Client: The target is a RelE/StbE family addiction module toxin from Parabacteroides: MAKGRQIKWTENPLAEANEIFDFYKKRNGNSRYSKFLRKEINETLKLVATQPTIGYPTEYPHIRHALVIPKYSIYYHYSDDLITVLVLWDNRRNPARLAYTLRNQDSQYLNEPTVPYEKQTSSTNVKE

The starting binder is a nanobody, numbered sequentially along its chain: QVQLVESGGGLVQPGGSLRLSCAASGFTSSIIQMAWFRQAPGKEREGVSWLNSVGGETTYVDSVKDRFTISRHNANNTVYLQMNMLKPEDTAIYYCAAVERSIEGDDVKYKLYWGQGTQVTVSS

Structure prediction before any mutation:
């Protein structure tokens, strides 16, 4: 069995996840959907922790994305030891905002100084 | 018993074509993603192509883009990799992978399955 990586959340996606959980609790009057979504996120992260390249490539060499459910994707950076969650993305939002969000990640995750997202979108699925 | 069985590998000359097949059987839950990986001698296994089984979207690494096509046969849970304009650097064992999502009581589980691989050799 492949060695599992540790999971780290950066501040922004952690805040986004908590806001999404709170939204559904408030709308639904209970925590059932938030618990469901949390389980899907955890299973997705466990999967990519053992095989990071099962996730879909982006224009950035070590940033991948994986579906949690059809509505949400996780964008993550991987190393030999670590999965770092960078973005929890609502797949129905404007993809130009996703490109901006990825381009503005800490440079240690990008491996590229400032490659414009648009220039590389024709060859990848980052348009989602 | 879950199985992924690859076929269609072989020896071809540069510029040739091959079509790989991956037959999935024994799954009792949803397959949410299928993919092709390859491993060349002395190198680590790398992803080649990905198919989102829910939305049908396909993705490729840049080195095979416009030469390889992943597709699936809806009736039989079979995924194909059409490989055109083959180069010596495409020589590798090609593996099929599938991600199963199952619900067991209140729990969700994701499982990754691998086939045994099929050899592709591109040489003159």

Where do they meet?

Consultant: The binder's CDR3 lies along a target helix bearing K39, E40, E43 and L47. CDR1, CDR2 and some framework residues cover the target's stretch from Q51 to P57. Every structure and effect on binding here comes from computation, not experiment.

Client: What does the first step, W50V, do?

Consultant: Predicted affinity falls sharply. In CDR2, W50 hydrogen-bonds to the backbone of target T53 and I54 and rests against Y56 and P57. Valine has neither the ring nor its hydrogen-bond donor, which may be why no reliable pose emerges.

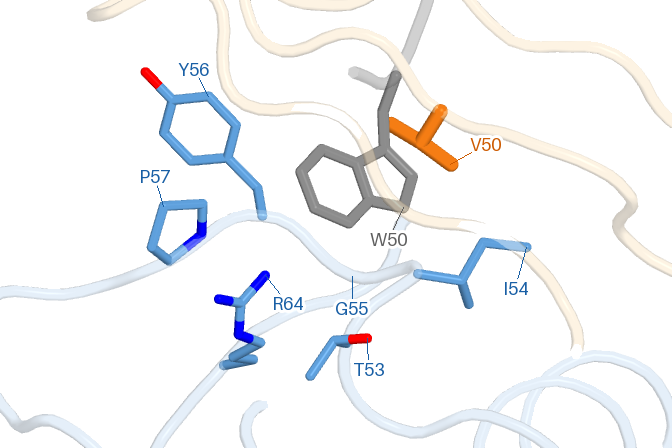
W50V, with the old side chain gray, the new one orange, and target residues including T53, I54, Y56 and P57 blue. Dashes in these pictures mark polar contacts in a single prediction; a bond that most other predictions lack is treated as absent in the text.

Client: And E57Q with Y110N?

Consultant: The pair is computed to be strongly unfavorable. Binder position 57 makes no steady contact either way. In CDR3, Y110 hydrogen-bonds to target E40 and the V68 backbone and leans on E43 and T44. Asparagine keeps just the bond from its own backbone to E43, so lost reach is the likelier cause.

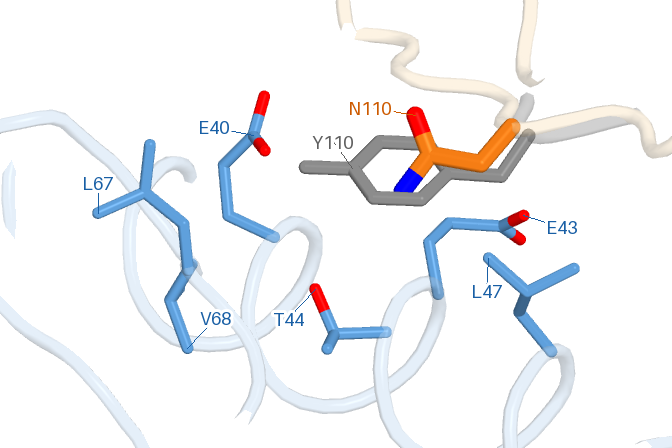
Y110N beside target E40, E43, T44 and V68.

Client: What about N52D in CDR2?

Consultant: It is a far poorer predicted binder. N52 sits against target Y56, while the aspartate variant cannot be placed with confidence. The contacts don't explain so large an effect.

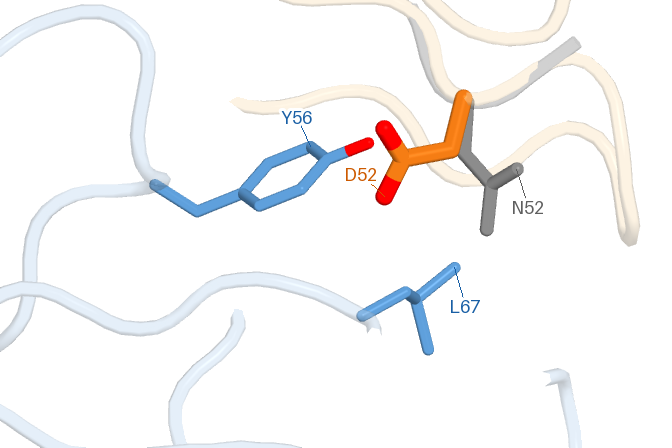
N52D, overlaid on the earlier pose, near target Y56 and L67.

Client: And G55I, in the same loop?

Consultant: Predicted affinity rises, and this becomes the incumbent, the design that subsequent substitutions build on. Glycine has no steady contact, whereas isoleucine reaches target L67 and P70, plausibly covering a hydrophobic patch. Binder V54 also meets P70, and N52 gains a hydrogen bond to target Y56.

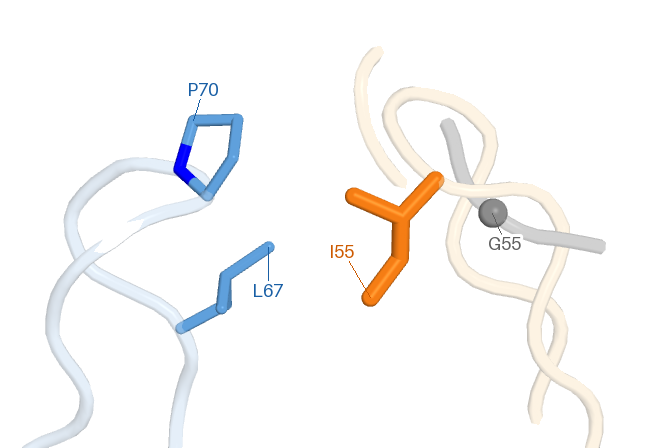
G55I with target L67 and P70.

Client: How does L112P fare?

Consultant: It is predicted to impair binding severely. In CDR3, L112 nestles against target L47, Q51 and I54. Proline keeps only L47, and binder I55 loses its contacts. Shorter reach and a constrained backbone may both contribute.

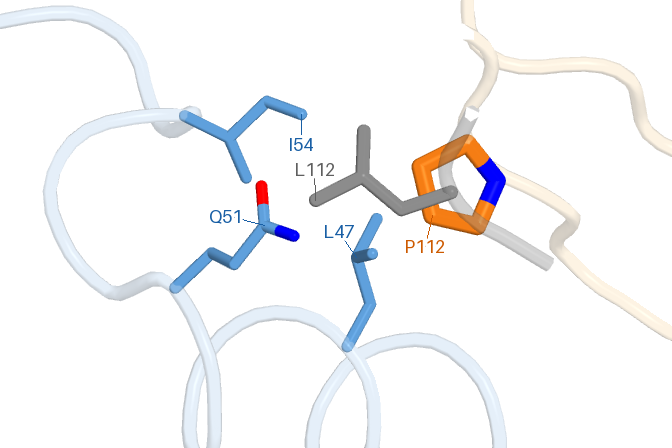
L112P with target L47, Q51 and I54.

Client: What does N52D do with I55 present?

Consultant: Predicted affinity is essentially unchanged, so the incumbent keeps N52. Either residue hydrogen-bonds to target Y56. The contrast with the earlier step suggests that tolerance for a substitution depends on the surrounding loop.

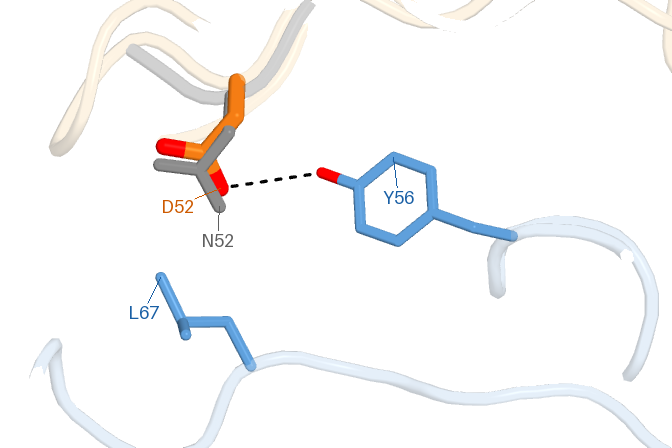
N52D beside target Y56 and L67.

Client: And A97L with R101Q, both in CDR3?

Consultant: That variant is much less likely to bind, by the model, and has no dependable pose. Glutamine lacks the charge for R101's salt bridge to target E40, and leucine may crowd the spot where A97 grazes target I54. Either could be responsible.

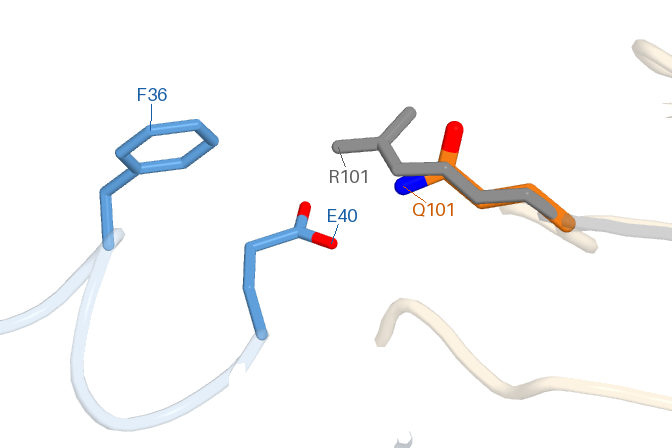
R101Q, overlaid on the earlier pose, near target F36 and E40.

Client: What about R101I with Y110S?

Consultant: Predicted affinity falls steeply, and the placement is uncertain. Both original residues engage target E40, by salt bridge and hydrogen bond respectively. Isoleucine is nonpolar and serine short, so that acid probably loses its partners.

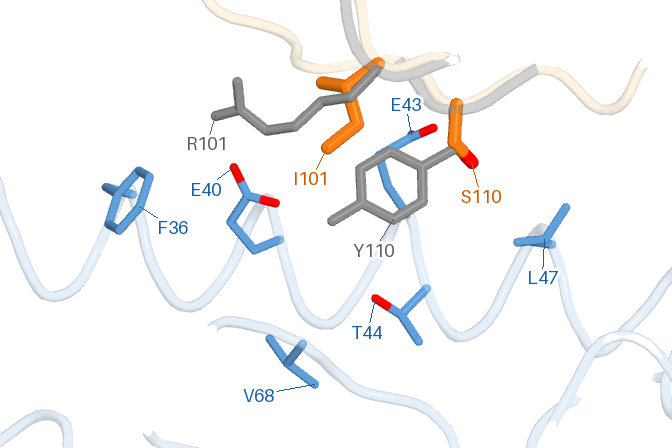
R101I and Y110S, overlaid on the earlier pose, near target E40, E43 and T44.

Client: And V99I with D107E, also in CDR3?

Consultant: This is a poorer predicted binder. I99 touches target L47 and I54 as valine does, but E107 loses D107's salt bridge to target K39, and binder I55 leaves its patch. Even conservative substitutions can apparently upset the fit, though neither is isolated here.

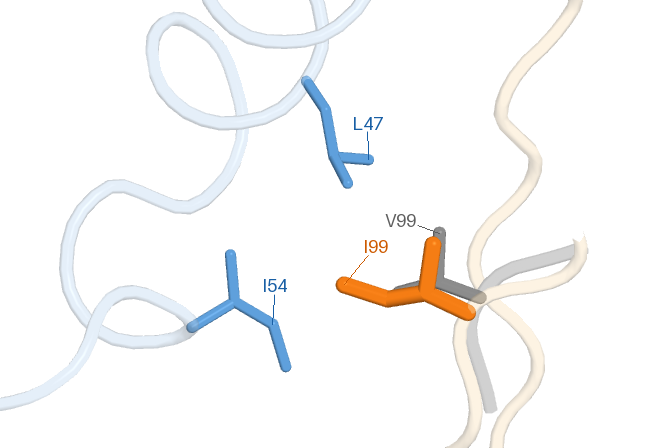
V99I with target L47 and I54.

Client: What does R101Y do alone?

Consultant: It is computed to be highly unfavorable, with no trustworthy pose. Tyrosine is large but uncharged, which suggests that the salt bridge to target E40 is what makes arginine valuable here.

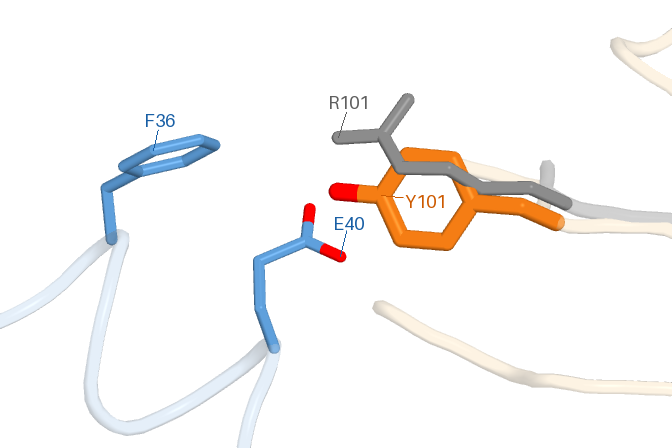
R101Y, overlaid on the earlier pose, near target F36 and E40.

Client: And Q33D with A97F?

Consultant: Together they are predicted to impair binding greatly, and no convincing complex forms. In CDR1, Q33 hydrogen-bonds to target Y56 and the I54 backbone. Aspartate's side chain cannot donate such bonds, and phenylalanine may be too bulky beside I54. Their shares can't be separated.

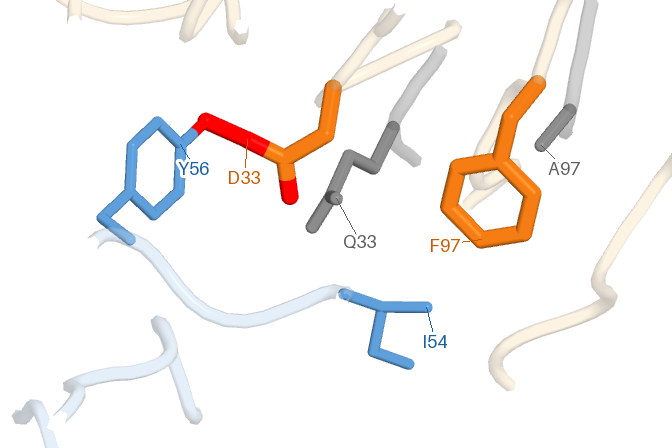
Q33D and A97F with target I54 and Y56.

Client: How about V54D with I55R?

Consultant: By the model, this design is far less likely to bind, and its pose is unresolved. V54 touches target P70, and I55 touches both L67 and P70. Charged side chains presumably suit that nonpolar surface poorly.

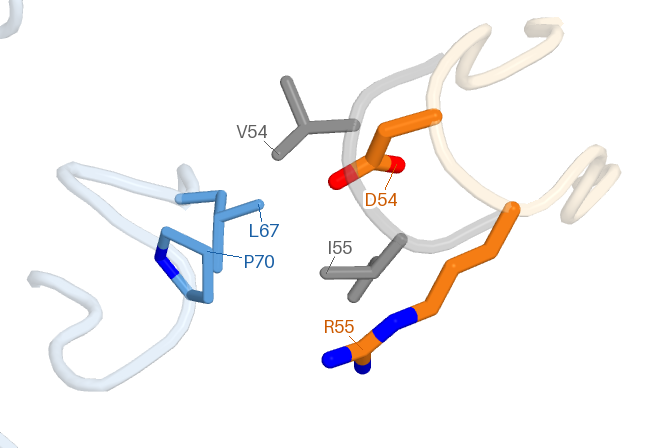
V54D and I55R with target L67 and P70.

Client: And I55G with V108Y?

Consultant: Predicted affinity falls a long way, leaving no reliable pose. Glycine undoes the earlier gain, while tyrosine replaces a compact CDR3 valine lying against target E40 and E43. Since the starting design docks with G55, the ring probably adds trouble of its own.

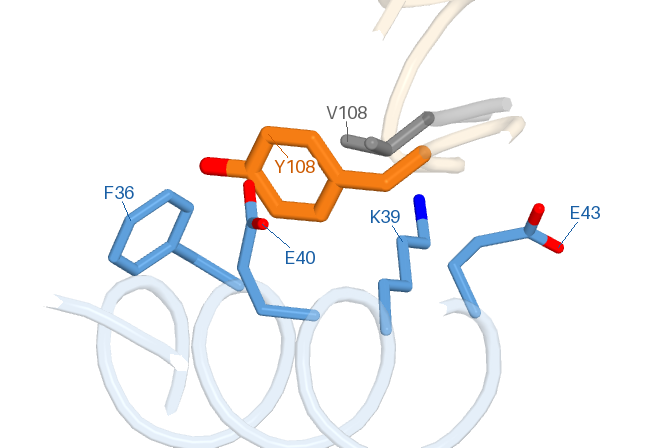
V108Y, overlaid on the earlier pose, near target F36, K39, E40 and E43.

Client: What happens with L112A?

Consultant: It makes a much poorer predicted binder. Alanine only brushes target L47 and Q51 and misses I54, and binder I55 loses its contacts. New hydrogen bonds from binder W50 and W114 don't compensate. As with proline, leucine's hydrophobic reach seems to be missed.

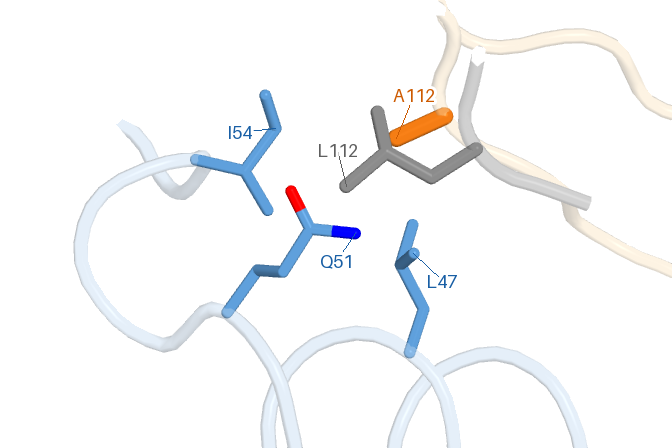
L112A with target L47, Q51 and I54.

Client: And N52F with Y110I?

Consultant: The combination is computed to be very unfavorable. F52 lies against target Y56 and L67, and I110 against E43 and L47, but the hydrogen bond to target E40 and the contact with T44 disappear. Nonpolar contact may be a poor replacement there, although F52 could share the blame.

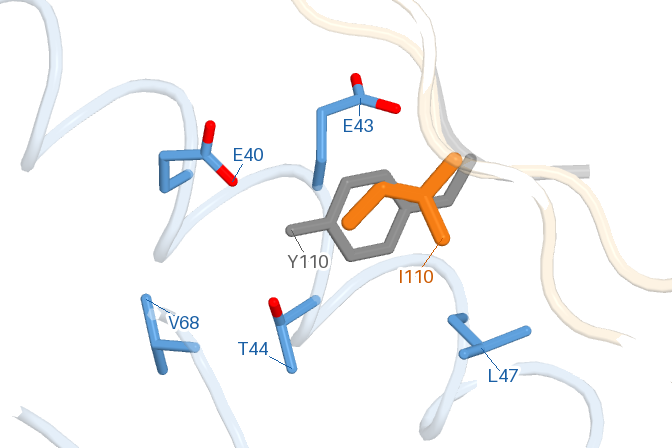
Y110I with target E40, E43, T44 and L47.

Client: What about A35I with V54W?

Consultant: The step is computed to be about neutral, so neither is kept. In CDR1, I35 meets target I54 more fully than alanine, and W54 extends from target P70 to V68 and I69. However, binder Q33 and W50 each lose a hydrogen bond to the target backbone, perhaps cancelling the gain.

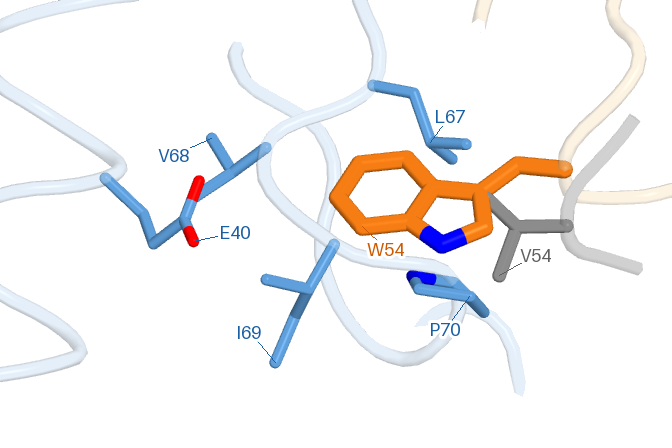
V54W with target V68, I69 and P70.

Client: And S53L with Y110R?

Consultant: The pair is predicted to improve binding, and both join the incumbent. R110 keeps tyrosine's contacts with target E43 and T44, turns the E40 hydrogen bond into a salt bridge, and adds hydrogen bonds to T44 and the backbone of L67 and V68. Binder position 53, in CDR2, has no steady contact before or after, so arginine is the likelier contributor, though it isn't tried alone. The gain comes despite binder V54 leaving target P70, and I55 leaving both L67 and P70.

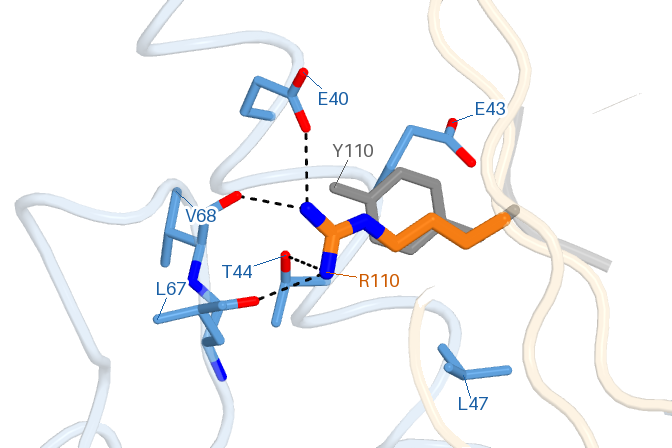
Y110R with target E40, E43, T44, L67 and V68.

Client: Which design is best overall?

Consultant: The one with S53L, G55I and Y110R, a far better predicted binder than the start, with a confidently modelled interface: QVQLVESGGGLVQPGGSLRLSCAASGFTSSIIQMAWFRQAPGKEREGVSWLNLVIGETTYVDSVKDRFTISRHNANNTVYLQMNMLKPEDTAIYYCAAVERSIEGDDVKRKLYWGQGTQVTVSS

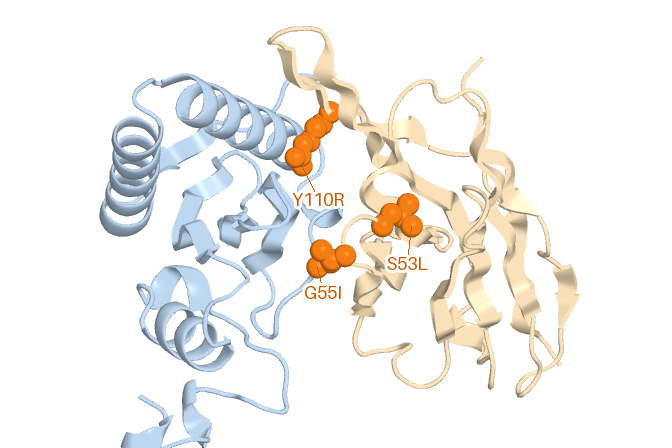
The final complex, with the target pale blue, the binder pale orange, and side chains that differ from the start as orange spheres.

Client: So what does this target want from a binder?

Consultant: The predictions favor arginines at binder 101 and 110, facing target E40, with a compact valine at 108 along the helix. Around target I54 they favor the hydrophobic side chains of binder F37, V99 and L112, while Q33 and W50 donate hydrogen bonds to the target backbone and N52 bonds to target Y56. Nonpolar residues suit binder 54 and 55, near target L67 and P70, though their exact contacts shift.

They argue against shrinking binder W50 or L112, or removing the charge at 101. Less certainly, since these come from paired substitutions, avoid short or nonpolar residues at 110, bulk at 97 or 108, aspartate at 33, and charges at 54 and 55. Extra hydrophobic contact brings no predicted gain here when hydrogen bonds are lost along with it.